# Shaping a minibinder for a Bacillales acyl-CoA dehydrogenase/oxidase domain protein

The target is an acyl-CoA dehydrogenase/oxidase C-terminal domain-containing protein from Bacillales, and the sequence here may be just one domain of it. The site is mostly helical, mixing aromatic and aliphatic side chains with serines, asparagines and a few charges.

Target sequence: MSTLLSSKNENLLNYINRFLEETRGLSLFEAFEWIFKAFENPIIISSNNYFLAPHSVLENPNTHILRGNNLYQLTELKFNKVNNHFMEHEMISLFKMDDIPEKGSNQIENIPLTKNDFAIFMRTWIALECLAYDKKLLSNRYSGKLPIIQYQMVKGQFSEAIIKIYSIINNYINGNTTLENKSFNVFIHNEIDDCMNTLINLTGGHGVLTETVSRKIYLSFVIKNLFVESE

Starting minibinder, 83 residues: MSKMEKKIEETKKEVKEERKKGDLKKVVESYKNGNGKLSEKDLFVIFDFGKKMLKKAKDELLDATPKEMLDFVKVIAIEAILN

Here is the predicted structure of the unmutated complex.
Amino acid sequence: MSTLLSSKNENLLNYINRFLEETRGLSLFEAFEWIFKAFENPIIISSNNYFLAPHSVLENPNTHILRGNNLYQLTELKFNKVNNHFMEHEMISLFKMDDIPEKGSNQIENIPLTKNDFAIFMRTWIALECLAYDKKLLSNRYSGKLPIIQYQMVKGQFSEAIIKIYSIINNYINGNTTLENKSFNVFIHNEIDDCMNTLINLTGGHGVLTETVSRKIYLSFVIKNLFVESE
Amino acid sequence: MSKMEKKIEETKKEVKEERKKGDLKKVVESYKNGNGKLSEKDLFVIFDFGKKMLKKAKDELLDATPKEMLDFVKVIAIEAILN
């Protein structure tokens, strides 16, 4: 834990950089696994009565679920899969917990990664993966004599998406209070939404929108709705 | 040296000058004189500065590698601005 978060500002930037570098080219469920396995025993971050998890993490008997300050062993919880055909393709499932005990087996005084941190990291990761996918797709598809990505309007739209995502990485992850400021957190997530809309329009406008991008964007929206408090 | 690597070096110099001016100067002074906490207004100032720096690099962004982009972010990071 401390090796991943040695100081609040430096740890968050180093953590996101390592996350983004080590998960490049991996699947969505492997990125979830990376975050949850950052601890000696895997810890799933939940929000209210829900959590998202790859099945492999649930098969580990040492896995705990973090809810507030409480850690729950899987055997302490009754939870059921919420059926979702989209998530089957991504090998991640949504679960609803029922009859949650007031206290878990253990409590954590210092939460190393909040549900808001989880939401911003996963949504940022999804945006970067969609950006990379769209860039590759439009680099290989022609309109006239040029790959689509070489047209200035398309370059401008990609640059705009890149600016939005890396502005978030720069400011949100570096600030020691960014994740604690609810209004700023909502603003950041709206910027991610705008980026995702740009990425959809880039592919949809050029007739290349795929189910892969649509599924990832849907999941990004699910993460926002579950983990980000609205004002 | 790639385009983005040259831009990173230029940006390091620009950040050192920009942190001495305007609203960014006020954020730096408030942070150093306070408990190290940033107000909501300060967070937006820092966000707008980061966005401005990224916009100045727009010609380099499309061809930059993910590693180069993360290196660029480190140069315009709040930690680099405050220290």
């Amino acid at each position: 834990m401390s090796t991943l978060l040695s100081s609040k500002n430096e740890n968050l930037l180093n953590y996101i950089n390592r996350f983004l570098e080590e998960t490049r080219g991996l699947s969505l469920f492997e990125a979830f696994e990376w975050i949850f396995k950052a601890f000696e025993n895997p810890i799933i971050i939940s929000s209210n009565n829900y959590f998202l998890a790859p099945h492999s993490v649930l098969e580990n008997p040492n896995t705990h679920i973090l809810r507030g300050n409480n850690l729950y062993q899987l055997t302490e919880l009754k939870f059921n899969k919420v059926n979702n055909h989209f998530m089957e393709h991504e090998m991640i499932s949504l679960f609803k917990m029922d009859d949650i005990p007031e206290k878990g087996s253990n409590q954590i005084e210092n939460i190393p990664l909040t549900k808001n941190d989880f939401a911003i990291f996963m949504r940022t990761w999804i945006a970067l993966e969609c950006l990379a996918y769209d860039k590759k797709l439009l680099s290989n598809r022609y309109s006239g004599k040029l790959p689509i990505i070489q047209y200035q309007m398309v370059k401008g739209q990609f640059s705009e998406a890149i600016i939005k995502i890396y502005s978030i990485i720069n400011n949100y992850i570096n600030g020691n209070t960014t994740l604690e400021n609810k209004s700023f957190n909502v603003f950041i997530h709206n910027e991610i939404d705008d980026c995702m809309n740009t990425l959809i329009n880039l592919t949809g406008g050029h007739g290349v929108l795929t189910e892969t991008v649509s599924r990832k964007i849907y999941l990004s929206f699910v993460i926002k709705n579950l983990f980000v408090e609205s004002e | 040296m790639s385009k983005m690597e040259k831009k990173i070096e230029e940006t390091k110099k620009e950040v050192k000058e920009e942190r001495k001016k305007g609203d960014l100067k006020k954020v730096v002074e408030s942070y150093k004189n306070g408990n190290g906490k940033l107000s909501e207004k300060d967070l937006f100032v820092i966000f707008d500065f980061g966005k401005k720096m990224l916009k100045k690099a727009k010609d380099e962004l499309l061809d930059a590698t993910p590693k180069e982009m993360l290196d660029f972010v480190k140069v315009i990071a709040i930690e680099a601005i405050l220290n």

The binder meets the site mainly through its third and fourth helices. Each round edits the best binder so far, called the parent, and is compared with it. All structures and binding outcomes here are computed predictions, not measurements.

## The faces of helices 3 and 4

What does F47Y + P66E do? Binder Phe47 lies against target Ser167, Asn171, Phe184, Phe187 and Ile188, while Pro66 only grazes target Tyr166. The modelled interaction gets stronger, and this design becomes the parent. Tyr47 keeps the ring's contacts and adds a hydrogen bond to target Glu191, and Glu66 forms a salt bridge with target Arg24. Either new polar link could explain the gain.

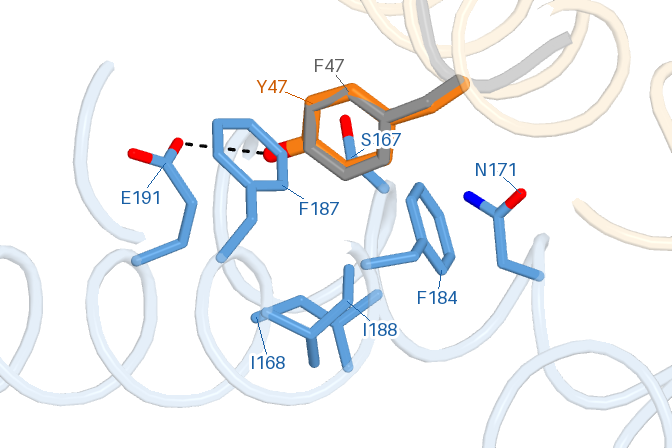
F47Y, with the old side chain in gray, the new one in orange, and target residues including Phe184, Phe187 and Glu191 in blue. These views use one predicted model apiece and draw its polar contacts as dashes; the text goes by what most predictions agree on, which may be fewer bonds.

How does L62W + I76S fare? Binder Leu62 touches target Lys155 and Phe158 and has a backbone hydrogen bond to Lys135; Ile76 rests on target Asn170. Predicted binding is about the same, so the parent stays. Trp62 keeps those partners and reaches target Ile149, while Ser76 hydrogen-bonds to Asn170. Both edits may be tolerated, or their effects may cancel.

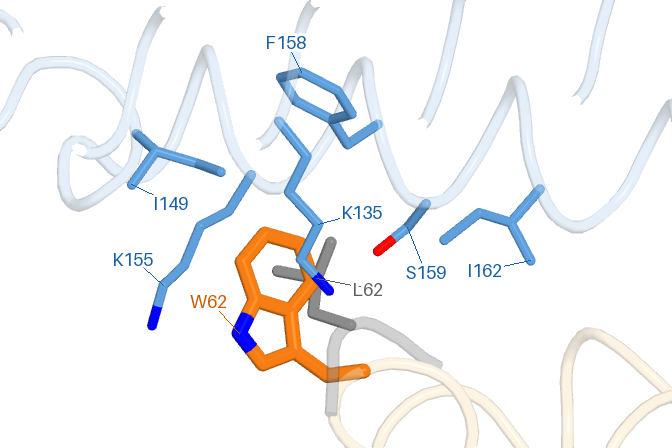
L62W beside target Lys135, Ile149, Lys155 and Phe158.

What comes of K55E + M69L? Binder Lys55 contacts target Ile163, and Met69 contacts target Tyr166. The result is a better predicted binder, and both edits are kept. Glu55 still meets Ile163, while Leu69 spans target Ile162 and Tyr166. Nearby, binder Leu62 picks up target Ile149, and Leu70 picks up Tyr166. A snugger hydrophobic fit is plausible, though the charge reversal may also contribute.

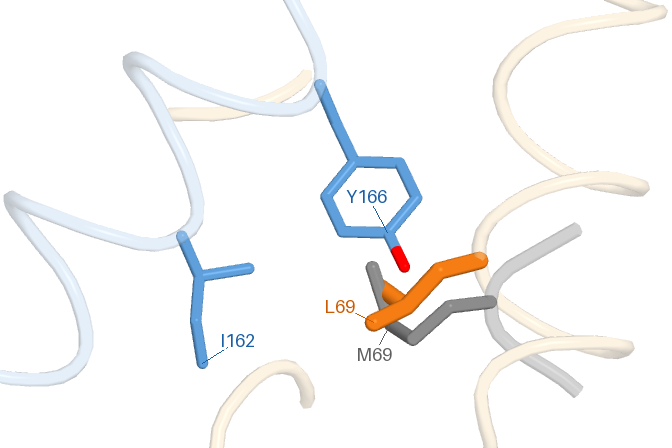
M69L beside target Ile162 and Tyr166.

## The hydrophobic patches

What happens with F44L + L54N? Binder Phe44 sits on target Phe184 and Phe187, and Leu54 on target Ile163, Tyr166 and Ser167. The modelled interaction gets much weaker, and the pair is dropped. Leu44 reaches both rings, but with a smaller side chain. Asn54 hydrogen-bonds to Ser167 and loses Tyr166. Losing aromatic packing or placing an amide in a greasy patch could each be costly.

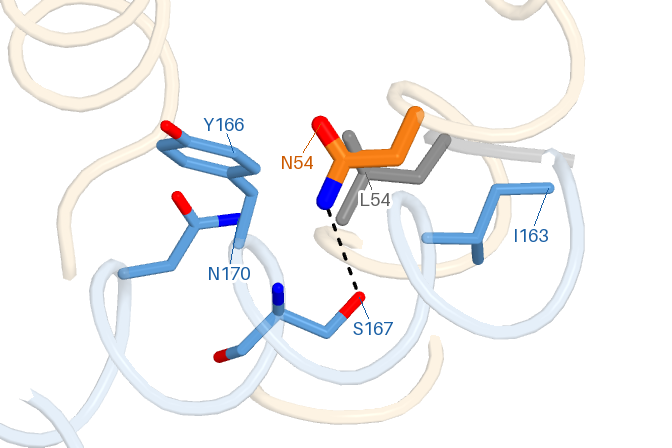
L54N among target Ile163, Tyr166, Ser167 and Asn170.

Where does L61V + I78T lead? Binder Leu61 leans on target Ile162 and Ile163, and Ile78 on target Asn174. This is a far poorer predicted binder, so the parent stands. The variant cannot be placed reliably on the target, leaving no new contacts to interpret. Both edits remove hydrophobic bulk and introduce residues less suited to helices, which might disturb the interface or the binder's own fold.

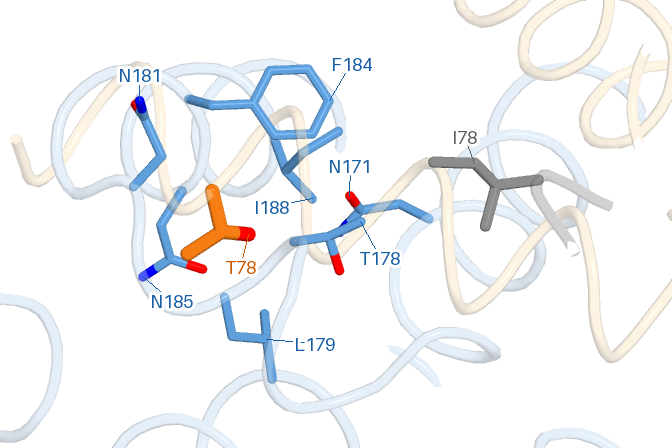
I78T, with the variant laid onto the parent's pose, near target Asn171, Thr178 and Phe184.

## The margins of the hydrophobic patches

Does E66Y + A77S change anything? Binder Glu66 pairs with target Arg24, and Ala77 brushes target Asn170 and Ile173. The modelled interaction holds roughly steady, and neither edit is adopted. Tyr66 lies against target Glu21, Arg24 and Tyr166, while Ser77 remains at the fringe. The ring's packing may make up for the lost salt bridge.

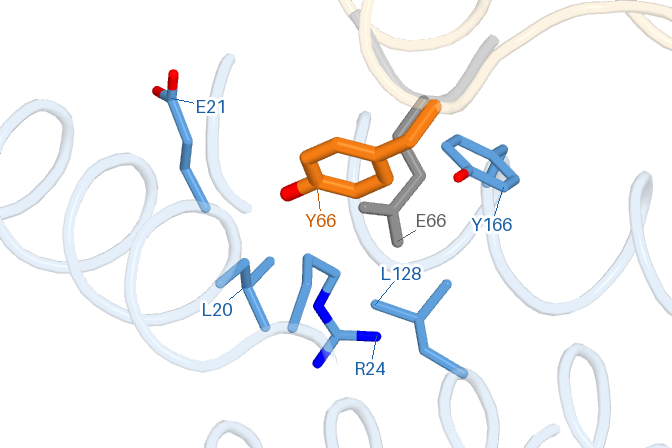
E66Y near target Glu21, Arg24 and Tyr166.

What about K58E alone? Binder Lys58 touches target Ser159 and makes a backbone hydrogen bond to it. Predicted binding is essentially unchanged, and the parent keeps its lysine. Glu58 still touches Ser159, without the hydrogen bond. With a neutral serine as the partner, the sign of the charge seems to matter little.

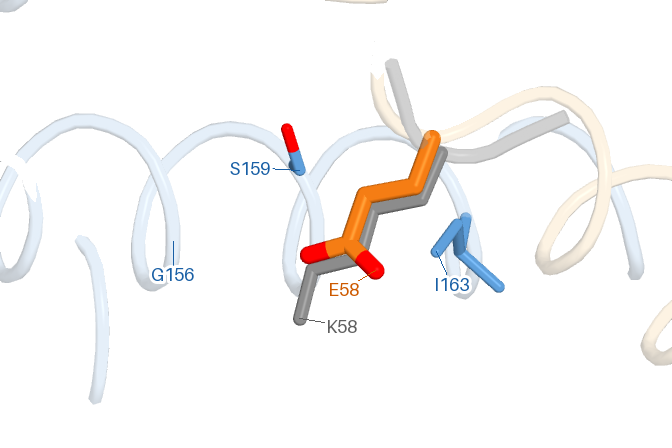
K58E near target Gly156, Ser159 and Ile163.

How does the isomer swap L70I play out? Binder Leu70 contacts target Asn17, Leu20, Tyr166 and Ile169. The variant is a comparable predicted binder and is not carried forward. Ile70 retains Asn17 and Tyr166 but loses Leu20 and Ile169, which suggests that those lost contacts contribute little.

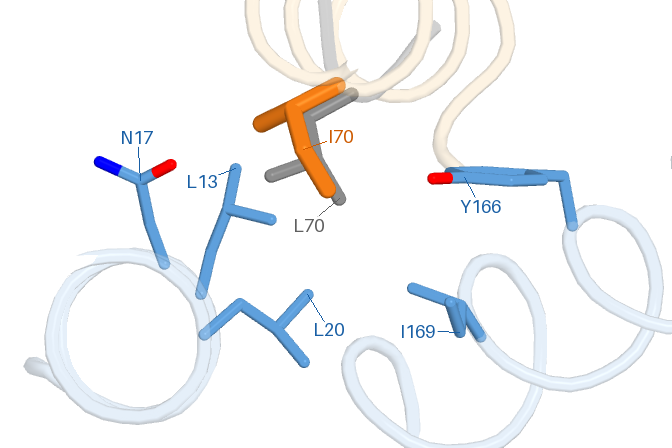
L70I among target Asn17, Leu20, Tyr166 and Ile169.

What follows from G50H + L62I? Binder Gly50 scarcely reaches target Asn170, while Leu62 nestles against target Ile149, Lys155 and Phe158. The pair is predicted to impair binding and is discarded. His50 gains contact with target Ser167 and Asn170; Ile62 keeps the backbone bond to target Lys135 but loses Lys155. Histidine may crowd a spot where glycine fits, or isoleucine's branching near the backbone may suit its pocket less well.

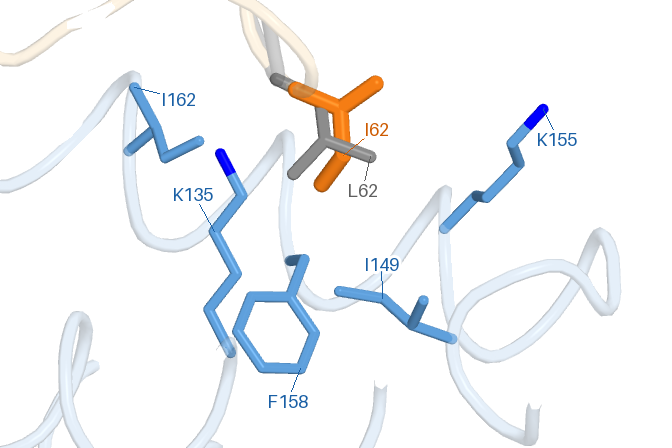
L62I beside target Lys135, Ile149, Lys155 and Phe158.

## Around the target's asparagine-rich loop

What is the effect of L43N? Binder Leu43, early in helix 3, touches target Thr178, Asn181 and Phe184. This single edit is predicted to improve binding and joins the parent. Asn43 stays against Phe184, hydrogen-bonds to Asn181 and makes a backbone hydrogen bond to target Asn171. Binder Glu40 also shifts, gaining backbone-mediated bonds with target Asn181 and Ser183. An amide probably suits this polar rim because it offers hydrogen bonds that leucine's side chain cannot.

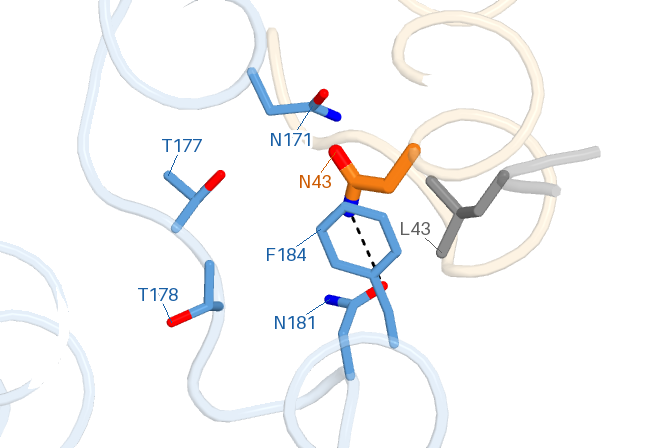
L43N near target Asn171, Thr178, Asn181 and Phe184.

How does helix 4 take V73L + K74I? Binder Val73 meets target Tyr166 and Asn170, and Lys74 meets target Ile173. The modelled interaction gets weaker, so both edits are left behind. Leu73 adds target Ile169 and Ile173, and Ile74 touches target Leu13 instead, but binder Glu40 loses its new backbone-mediated bonds. Extra bulk here may nudge the binder out of position elsewhere, so more local contact need not help.

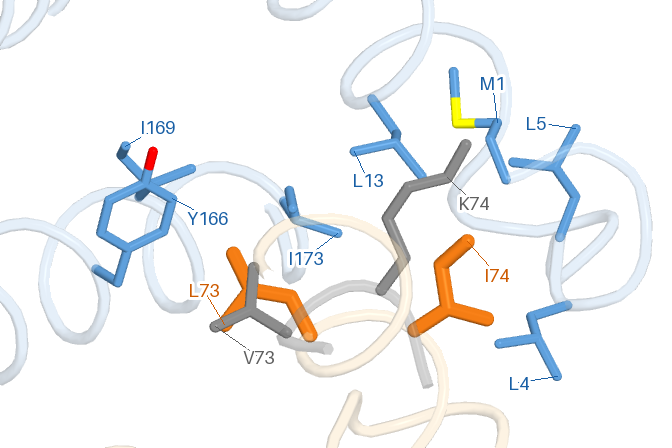
V73L + K74I near target Leu13, Tyr166, Ile169 and Ile173.

## The aromatic patches and their rim

What does F44K + L69I bring? Binder Phe44 covers target Phe184 and Phe187, and Leu69 bridges target Ile162 and Tyr166. Predicted binding falls sharply, and the parent is retained. Lys44 still lies along both rings, Ile69 loses Ile162, and binder Glu40 again gives up backbone-mediated bonds. A charged chain is probably a poor substitute for a ring here. Both rounds replacing Phe44 fare badly, although each includes a second edit that could be responsible.

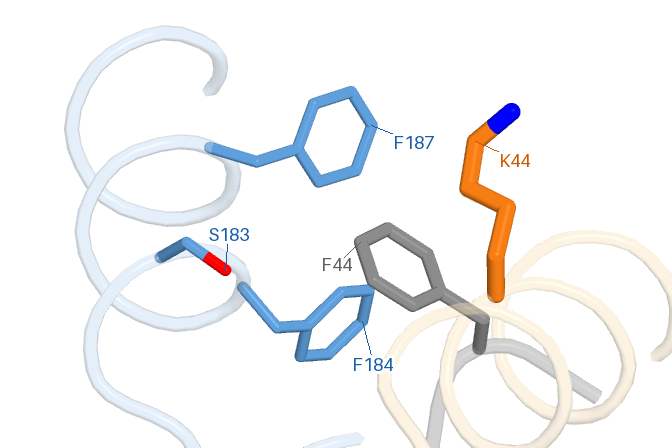
F44K against target Ser183, Phe184 and Phe187.

What happens under Y47F + E66F? Binder Tyr47 hydrogen-bonds to target Glu191, and Glu66 has its salt bridge to target Arg24. The modelled interaction is about as strong as before, and the parent stays. Both polar links vanish, but Phe47 adds contact with target Ile168 and Phe184, and Phe66 settles on target Leu20, Glu21 and Arg24. Packing can apparently stand in for those links, so the first round's gain may also owe something to replacing proline.

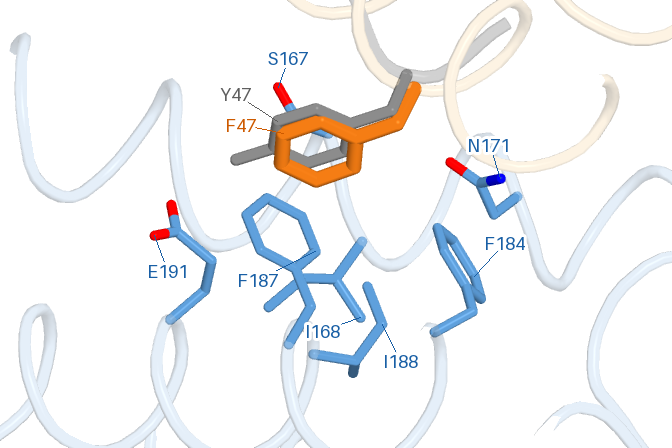
Y47F among target Ile168, Phe184, Phe187 and Glu191.

Does S39N + E40Q make a difference? Binder Ser39, in a loop, just skims target Asn181. Glu40 has a backbone hydrogen bond to that residue and also bonds to the backbone of target Ser183 and Phe184. Predicted binding hardly moves, and the edits are not kept. Asn39 remains peripheral and Gln40 reproduces the network, suggesting that hydrogen bonding matters more than charge at this spot.

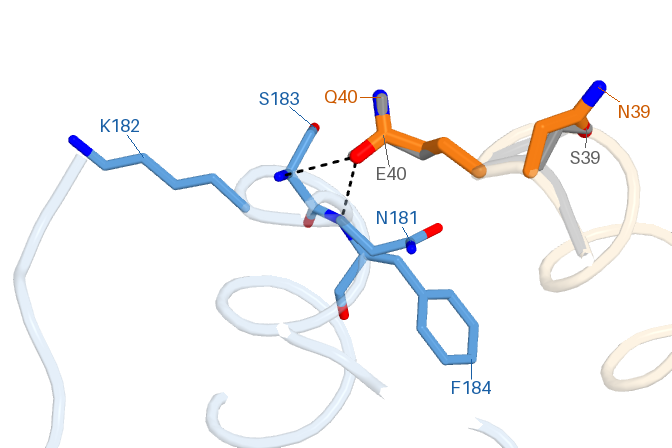
S39N + E40Q beside target Asn181, Ser183 and Phe184.

How does L54F compare with the parent? Binder Leu54 fits among target Ile163, Tyr166 and Ser167. The variant is a poorer predicted binder, so leucine stays. Phe54 keeps Ile163 and Tyr166 but loses Ser167. Farther off, binder Lys51 gains a salt bridge to target Glu191, while Glu40 loses its bonds to the backbone of target Ser183 and Phe184. The larger ring may shift the whole helix, implying that shape counts here as well as hydrophobicity.

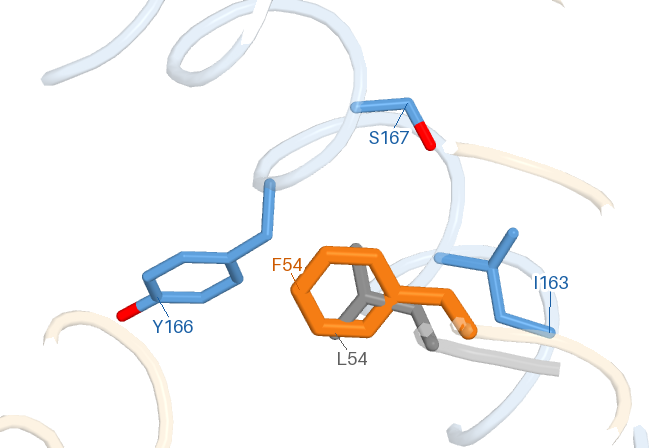
L54F against target Ile163, Tyr166 and Ser167.

What results from Y47H + K58E? Binder Tyr47 contacts target Ser167, Asn171, Phe187 and Ile188 and bonds to Glu191; Lys58 touches target Ser159. Together the edits weaken the modelled interaction and are set aside. His47 hydrogen-bonds to Asn171 and touches target Phe184 and Phe187, but loses Ser167, Ile188 and Glu191. Glu58 stays on Ser159. Since K58E is neutral in an earlier parent, the smaller, more polar ring is the likelier cause.

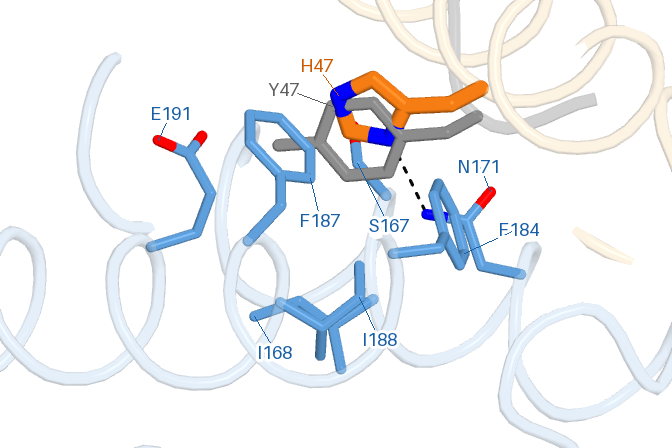
Y47H among target Asn171, Phe187, Ile188 and Glu191.

And what does K58E do by itself in this parent? Binder Lys58 again rests on target Ser159. Predicted binding stays level, and the parent is unchanged. Glu58 keeps the same partner, which supports the inference that histidine causes the previous round's loss.

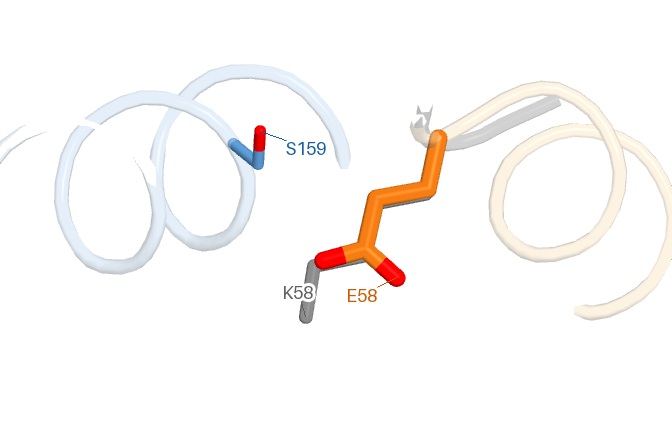
K58E beside target Ser159.

## The whole interface

The best design carries L43N + F47Y + K55E + P66E + M69L. It is a far better predicted binder than the start, and its interface is modelled with confidence.

Final sequence: MSKMEKKIEETKKEVKEERKKGDLKKVVESYKNGNGKLSEKDNFVIYDFGKKMLEKAKDELLDATEKELLDFVKVIAIEAILN

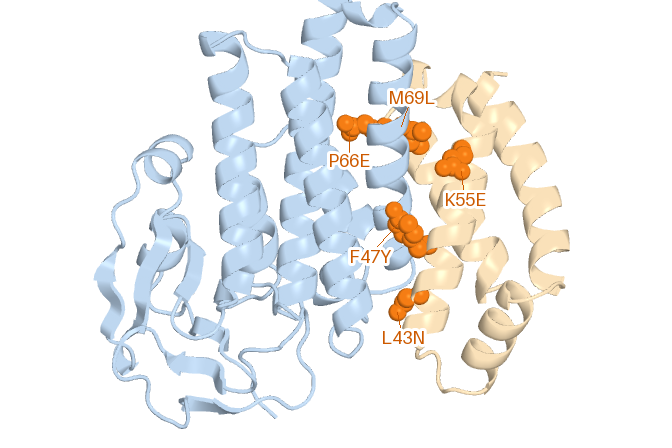
The final complex, with the target in pale blue, the binder in pale orange and the side chains that differ from the start as orange spheres.

The predictions favor a hydrophobic stripe with polar ends. On helix 3, they prefer Phe44 and either tyrosine or phenylalanine at position 47 against the target's Phe184 and Phe187 patch. Binder leucines 54, 61 and 69 cover target Ile162, Ile163 and Tyr166, while Leu62 sits by target Phe158, where tryptophan also appears tolerated.

At the rim around target Asn181, the predictions favor hydrogen-bonding side chains: Asn43, the one gain traced to a single edit, and glutamate or glutamine at binder position 40. There is more freedom at binder position 66, where glutamate or an aromatic ring can face target Arg24, and in the swaps tried at positions 58 and 70.

The clearest things to avoid in the binder are phenylalanine at 54 and, by inference, histidine at 47. With less certainty, because the edits come in pairs, the predictions also disfavor replacing Phe44, making position 54 polar, trimming Leu61 or Ile78, putting isoleucine at 62, 69 or 74, and adding bulk at 50 or 73.